Nanobody design against a DUF695 domain

An isoleucine on a strand of the target offers a binder two things at once: a greasy side chain to pack against and a backbone free to form a hydrogen bond. The target is a DUF695 domain-containing protein from Planctomycetaceae, possibly just one domain of it, and the binder is a nanobody of 113 residues. All structures and outcomes here are computed, so every statement about binding is a prediction and none is a measurement.

Target sequence: MSADQEGRWTIAAGEEDGHPLLFRIRQGLPDGVLKMQYPKLISVYWPYEGDLQDEDNDVNDQHTAFEETVAPLDSRDLSFLMLVITGGGRKEWHYYTQDESKWVDSLNELLADSPDYPLEIEVAPDPEWNLYEDVMQGITGLD

Starting nanobody: QVQLQESGGGLVQAGGSLRLSCAASGNDFKYFSRGWYRQAPGKEREFVAAISPGGRTDYADSVKGRFTISRDNAKNTVYLQMNSLKPEDTAVYYCASVSTLYWGQGTQVTVSS

Backbone model:
Amino acid sequence: MSADQEGRWTIAAGEEDGHPLLFRIRQGLPDGVLKMQYPKLISVYWPYEGDLQDEDNDVNDQHTAFEETVAPLDSRDLSFLMLVITGGGRKEWHYYTQDESKWVDSLNELLADSPDYPLEIEVAPDPEWNLYEDVMQGITGLD
Amino acid sequence: QVQLQESGGGLVQAGGSLRLSCAASGNDFKYFSRGWYRQAPGKEREFVAAISPGGRTDYADSVKGRFTISRDNAKNTVYLQMNSLKPEDTAVYYCASVSTLYWGQGTQVTVSS
């Protein structure tokens, strides 16, 4: 477990094109940590087939195994996991990092003995945390 | 520490073919989309082709049916097969990795009429 896994998470339900979405969003950073120190957004996508709730559910077990294996990516000297979205045929994990090269090296080391998961990873500058803030605003507007 | 190295450019007659390669070092990019862009003199850099980790491809309309992007994850390399080349394809070709955050130095492709 990362020392920085402590945090308040909000769970919210939504919908996109008739498909249910589940949002898990982290409610901020530890004291003394500034968003501007983590200006790179890394988005991990895992497309899946079928309905996770209606199948013999080895995809959910694989998602859980992946999450447990890569938990050390969430640490103050590397990155914070801020947003997880599930539904519409994929699961998404969104990290903000200081250094995408170090993040990728760490991911490869952590997954070295894992199956080849069907991941697709994107990296983009997001120094103002627009993705996170847009989702947070949408969730606070749901009631 | 991430380095992208293009190769395979050169001078070719219209209607000819070239195969570009882009080898990456410093990180393994098997989980990342890879792509090709080009820039002709006096023009902005434009998208040419991209390939996802799962093998889905996308092409600019100007190259569809003539160019084919592919990848070899074991070699950490992406390729662009360019067929039926036209003088309008003359440009410096750049590979991109990690969602266009990393660019190679570029390789010149010149298509003479």

Numbering runs sequentially along each chain and follows no antibody scheme. The isoleucine is target Ile121, on a strand running from Glu120 to Val123. A loop from Asp116 to Leu119 leads into it, and a helical stretch bearing Glu100, Ser101, Val104, Leu107 and Asn108 lies alongside. The nanobody meets this surface with all three of its CDR loops. Each mutant is made from the best design so far, called the current lead, and is compared with it.

1. D28G removes the side chain of binder Asp28, a CDR1 residue that only brushes target Val104 and Asn108. The predicted effect is negative, and the starting design remains the lead. The mutant has no reliable docked position. Such light contacts hardly explain the loss, but glycine may loosen a loop that carries several interface residues.

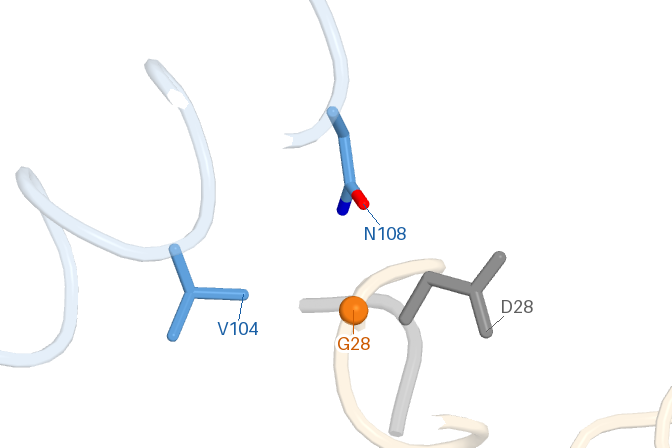
D28G near target Val104 and Asn108, overlaid on the earlier design's pose, with the old side chain gray, the new residue orange and the target blue. Throughout, dashed lines are the polar contacts of just the one model drawn; only those that persist from model to model count as bonds in the text.

2. F32Y/R56Y puts tyrosine in two loops. In CDR1, Phe32 packs against target Val104 and Ile121, while in CDR2, Arg56 forms a salt bridge with target Glu120. Together the swaps have a negative predicted effect, and the complex is too uncertain to show new contacts. A hydroxyl may sit poorly among nonpolar side chains, and tyrosine cannot replace arginine's charge, but the two costs cannot be separated.

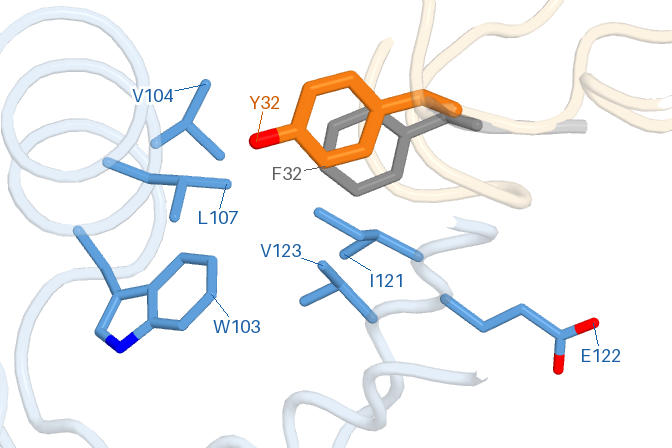
F32Y with target Val104, Leu107, Ile121 and Val123.

3. Y31I/S99R alters both binder residues that hydrogen-bond to the strand's backbone. Tyr31 in CDR1 rests on target Leu107, Leu119 and Ile121 and bonds backbone to backbone with Ile121. Ser99 in CDR3 lies against target Glu122 and Val123 and bonds to the backbone of Val123. The predicted effect is negative, with no dependable model of the complex. Isoleucine may cover too little of the hydrophobic patch, or arginine may be too long for a spot so close to the strand.

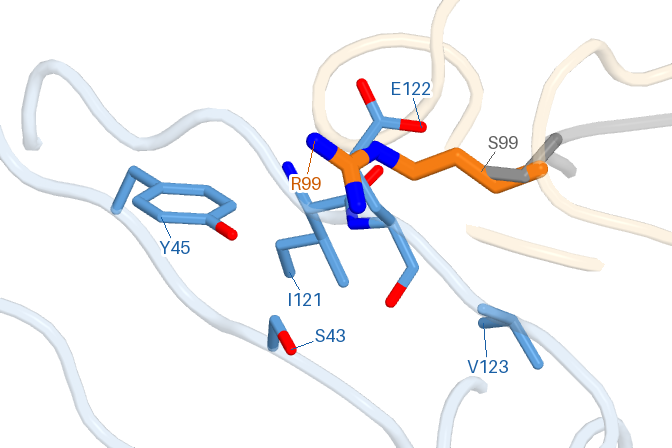
S99R, overlaid on the earlier design's pose, near target Tyr45, Ile121, Glu122 and Val123.

4. K30D reverses the charge of CDR1 Lys30, which forms a salt bridge with target Asp116. This swap is negative in its predicted effect, and the nanobody no longer settles convincingly on the target. The likely reason is electrostatic: an attractive pair becomes two carboxylates, at a site already rich in acids.

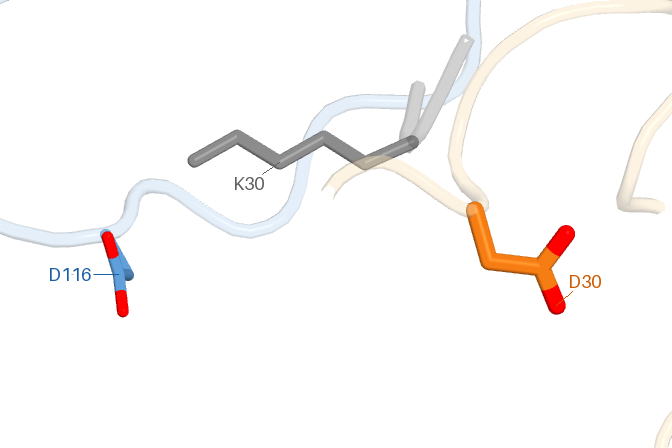
K30D beside target Asp116.

5. R56Y/Y102K replaces the partners of two target glutamates. Binder Arg56 pairs with Glu120, and Tyr102 in CDR3 both packs against Glu100 and hydrogen-bonds to it. The predicted effect is again negative, and the mutant's placement is unresolved. Lysine could in principle pair with Glu100, but it lacks the ring's flat packing surface. Both mutants containing R56Y lose ground, which suggests that the salt bridge matters, although each also carries a second swap.

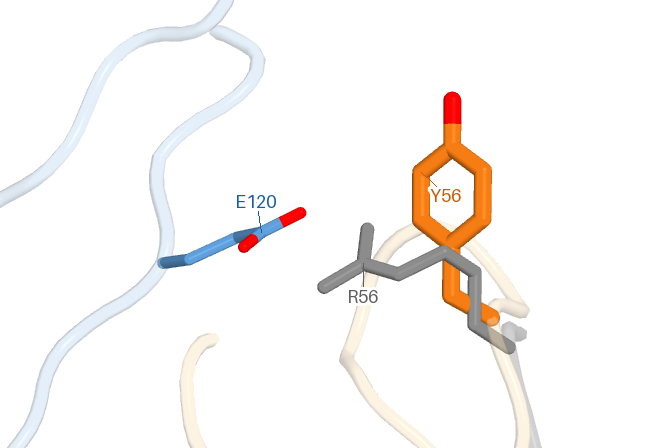
R56Y beside target Glu120.

6. F32L exchanges the binder's aromatic ring against target Val104 and Ile121 for a smaller, branched side chain. On its own, this has a negative predicted effect and leaves no trustworthy pose. Since leucine is also nonpolar, greasiness alone seems insufficient. Phenylalanine probably has the size and shape to span helix and strand, without the polar tip that tyrosine adds.

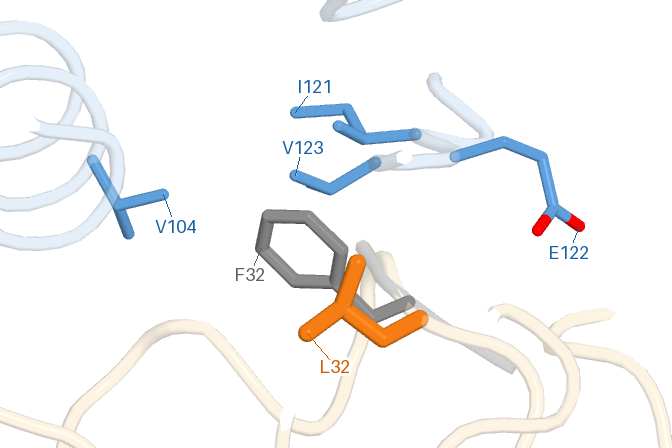
F32L with target Val104, Ile121, Glu122 and Val123.

7. Y31K places a flexible, charged side chain where the binder's tyrosine covers target Leu107, Leu119 and Ile121. The predicted effect is negative, so the starting design still leads. No credible binding arrangement emerges. Lysine could still make the backbone hydrogen bond to Ile121, so the likelier problem is the loss of the broad ring, made worse by a charge on a nonpolar patch.

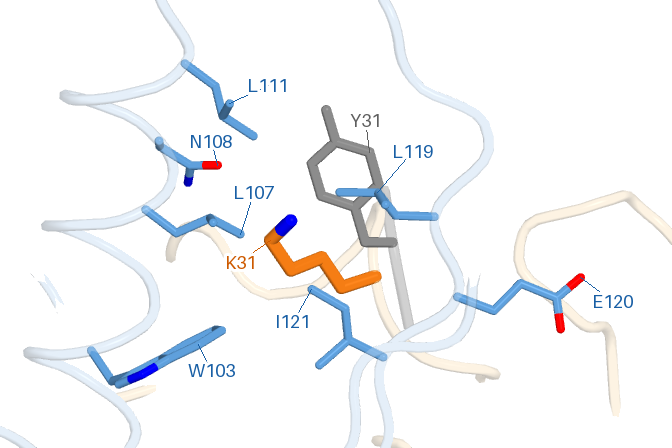
Y31K, overlaid on the earlier design's pose, near target Leu107, Leu111, Leu119 and Ile121.

8. G54R adds a long side chain to CDR2, where Gly54 only grazes target Glu120. The predicted effect is positive, and this mutant becomes the current lead. Arg54 packs against target Pro47 and Glu120, and elsewhere binder Leu101 gains contact with target Glu100. No salt bridge appears for the new arginine, so the benefit plausibly comes from covering surface that glycine leaves bare.

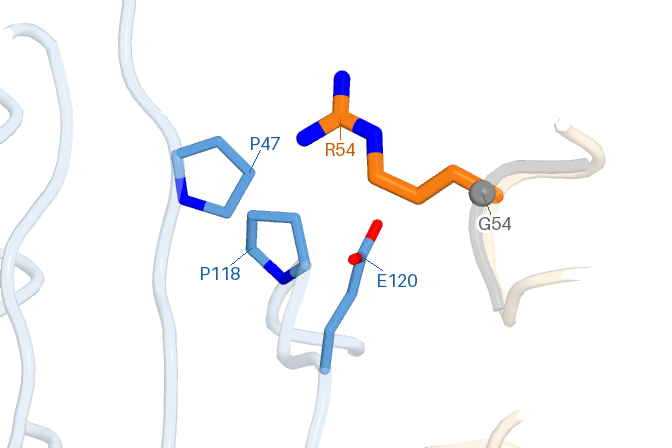
G54R with target Pro47, Pro118 and Glu120.

9. P53L changes the neighboring CDR2 residue, a proline that sits against target Glu120. Here the predicted effect is strongly negative, and the model cannot place the mutant with confidence. Proline is compact and restrains the backbone. Leucine may crowd the target or let the loop drift from the shape that presents Arg54 and Arg56.

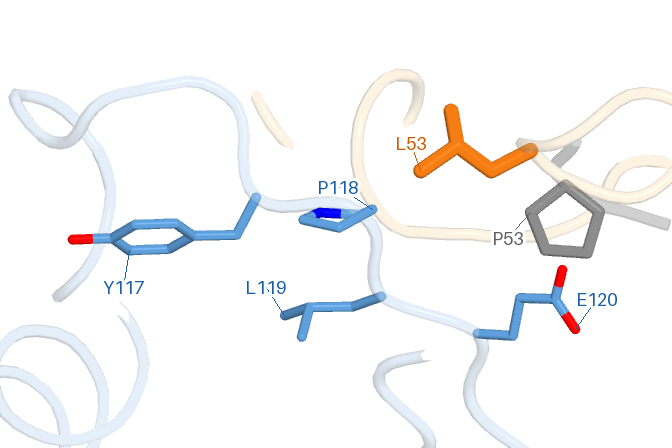
P53L with target Tyr117, Pro118, Leu119 and Glu120.

10. F29L shrinks a CDR1 residue that makes no lasting contact with the target. The predicted effect is positive, and the current lead now carries F29L/G54R. Leu29 does not engage the target either, so its contacts cannot explain the gain. It may alter how the loop packs against the nanobody's own core.

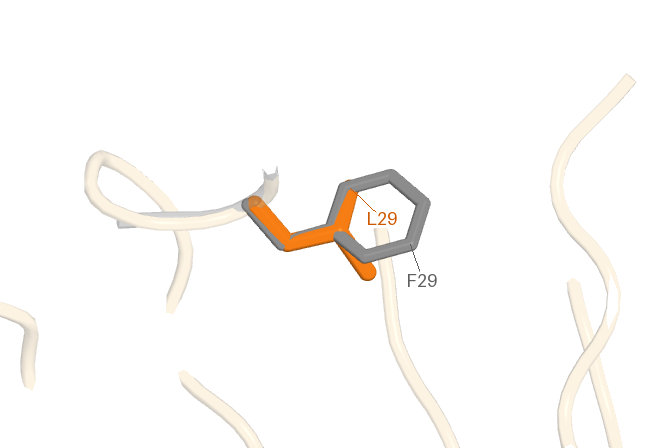
F29L, with no target residue close enough to be drawn.

11. Y31L/V98W makes one hydrophobic contact residue smaller and another larger. In the current lead, Tyr31 touches target Leu111 as well as Leu107, Leu119 and Ile121, and keeps its backbone bond to Ile121. Val98 in CDR3 packs against target Val123. The pair has a strongly negative predicted effect and yields no reliable complex. Leucine may underfill the patch, tryptophan may overfill the space by Val123, or both. Every mutant lacking the Tyr31 ring has fallen behind, though only Y31K tests that position alone.

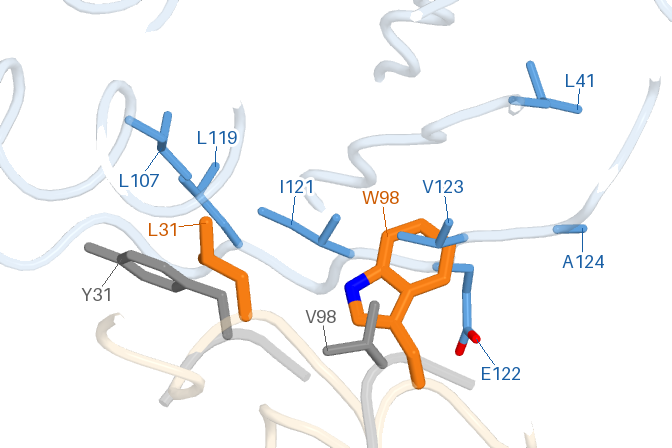
Y31L/V98W, overlaid on the earlier design's pose, near target Leu107, Leu119, Ile121 and Val123.

12. L101F enlarges the CDR3 leucine that lies against target Glu100 and Val123. The predicted effect is negative, and the current lead stands. Phe101 makes only glancing contact with Val123, and binder Val98 loses its packing there too. In CDR1, the hydrogen bonds from Asn27 to target Ser101 and from the Asp28 backbone to target Asn108 disappear. Losses so widely spread suggest that the ring fits poorly and shifts the whole nanobody.

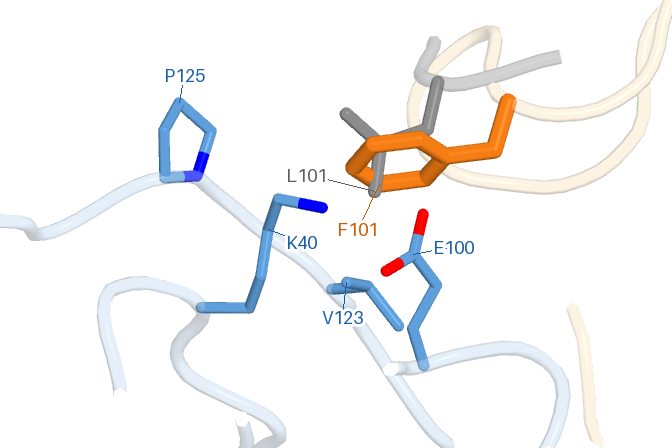
L101F with target Lys40, Glu100, Val123 and Pro125.

13. P53K replaces the CDR2 proline next to target Glu120 with a positively charged residue. The predicted effect is strongly negative, and the docking becomes uncertain. Whatever attraction the nearby acid offers is apparently not enough. Since leucine and lysine both fare badly, proline's small size or backbone constraint probably matters more than the polarity of its replacement.

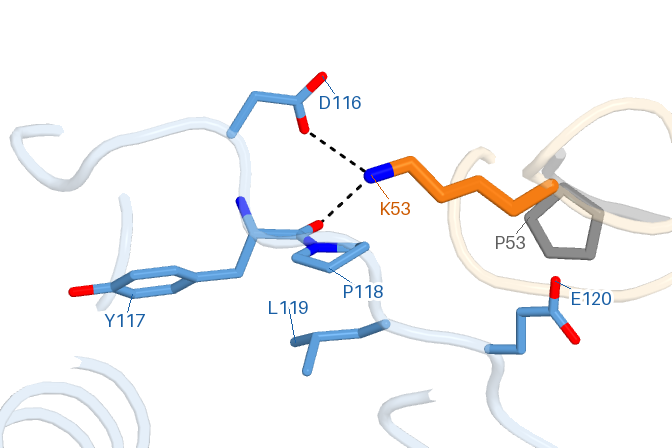
P53K with target Asp116, Pro118, Leu119 and Glu120.

14. D28N/R34E neutralizes one binder charge and reverses another. Asp28 now hydrogen-bonds through its backbone to target Asn108, while Arg34 has no persistent target contact. The predicted effect is neutral, and neither swap is kept. Asn28 only skims Val104 and Asn108, and Glu34 stays out of the interface. Position 28 may need a side chain of about this size more than it needs a charge, though the two swaps could be offsetting each other.

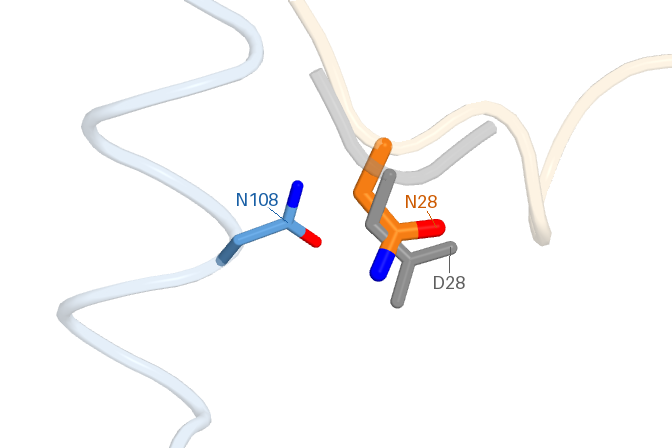
D28N beside target Asn108.

15. T100N changes a CDR3 residue that lies between the contact residues Ser99 and Leu101 but has no regular contact of its own. The predicted effect is strongly positive, and T100N joins F29L/G54R in the current lead. Asn100 also stays clear of the target, so direct contacts do not account for the result. Asparagine accepts turn conformations that are awkward for threonine, and it may help the short loop present its neighbors to target Val123.

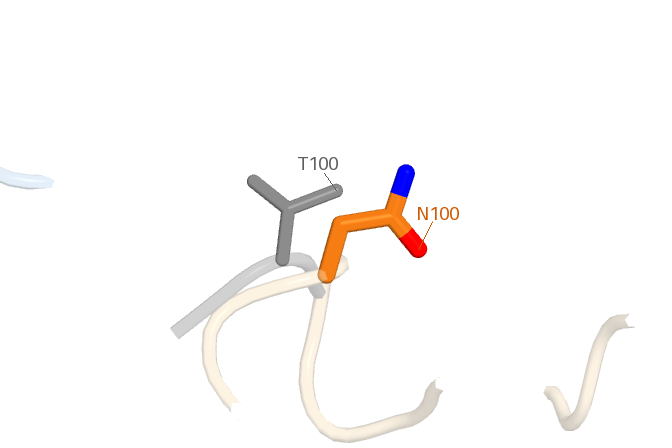
T100N, with no target residue near enough to be shown.

16. G26H/R54L changes two edges of the interface. Gly26 in CDR1 just reaches target Asp105, and Arg54, in the current lead, rests on target Pro118. The combined predicted effect is positive, and both swaps are carried forward. His26 still only grazes Asp105, Leu54 packs against both Pro47 and Pro118, and binder Asn27 loses its packing on target Val104. Leucine suits two nonpolar proline rings, which fits the idea that position 54 helps by covering surface. Neither swap is tested alone, however, so the credit is uncertain.

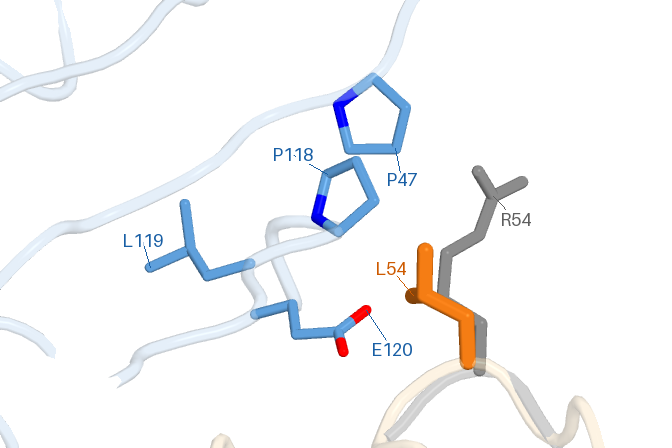
R54L with target Pro47, Pro118, Leu119 and Glu120.

17. L101S puts a small polar side chain in place of the CDR3 leucine, which now packs against target Val123. The predicted effect is negative, and the swap is dropped. Ser101 of the binder holds no consistent contact with the target. Taken with L101F, this suggests a spot suited to a medium aliphatic side chain: serine falls short, and phenylalanine has the wrong bulk or shape.

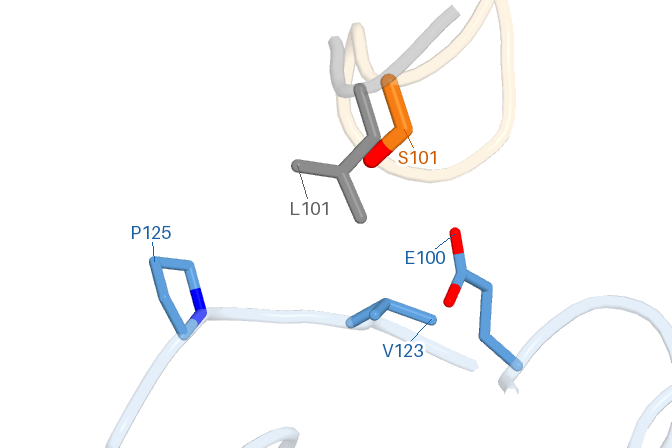
L101S with target Glu100, Val123 and Pro125.

The best design is mutant 16, which differs from the start by G26H/F29L/G54L/T100N. It is predicted to be far better than the starting nanobody, and its interface is modelled with confidence.

Final nanobody: QVQLQESGGGLVQAGGSLRLSCAASHNDLKYFSRGWYRQAPGKEREFVAAISPLGRTDYADSVKGRFTISRDNAKNTVYLQMNSLKPEDTAVYYCASVSNLYWGQGTQVTVSS

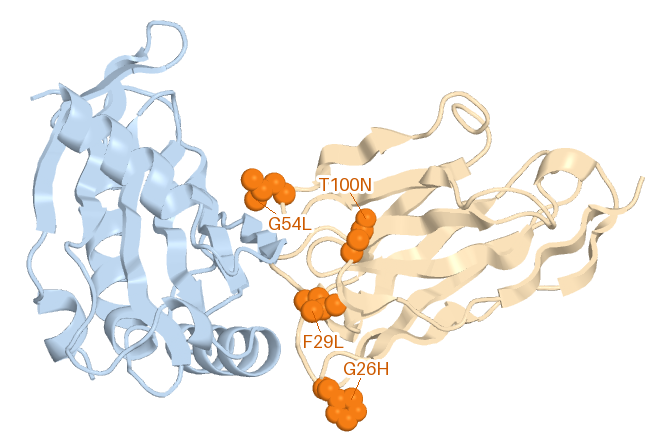
The whole final complex, with the target pale blue, the binder pale orange and the side chains that differ from the start as orange spheres.

For this target, the predictions favor aromatic CDR1 residues over the hydrophobic surface between helix and strand. Binder Tyr31 covers Leu107, Leu111, Leu119 and Ile121 and bonds to the Ile121 backbone, while Phe32 spans Val104 and Ile121. Target Val123 is met by modest CDR3 side chains: Val98, Leu101 and Ser99, which bonds to its backbone. Around this core, the modelled interface pairs target acids with binder partners: Asp116 with Lys30, Glu120 with Arg56, Glu100 with Tyr102, and Asp105 with Asn27. The evidence for keeping Arg56, Val98, Ser99 and Tyr102 comes only from double swaps.

In CDR2, the predictions favor proline at 53 and a side chain at 54 that can cover target Pro47 and Pro118, as leucine does. They also favor Leu29 and especially Asn100, which make no steady target contact and may work by shaping the loops. They argue against glycine at 28, an acid at 30, giving up the rings at 31 or 32, replacing Pro53, and putting either an aromatic or a small polar residue at 101.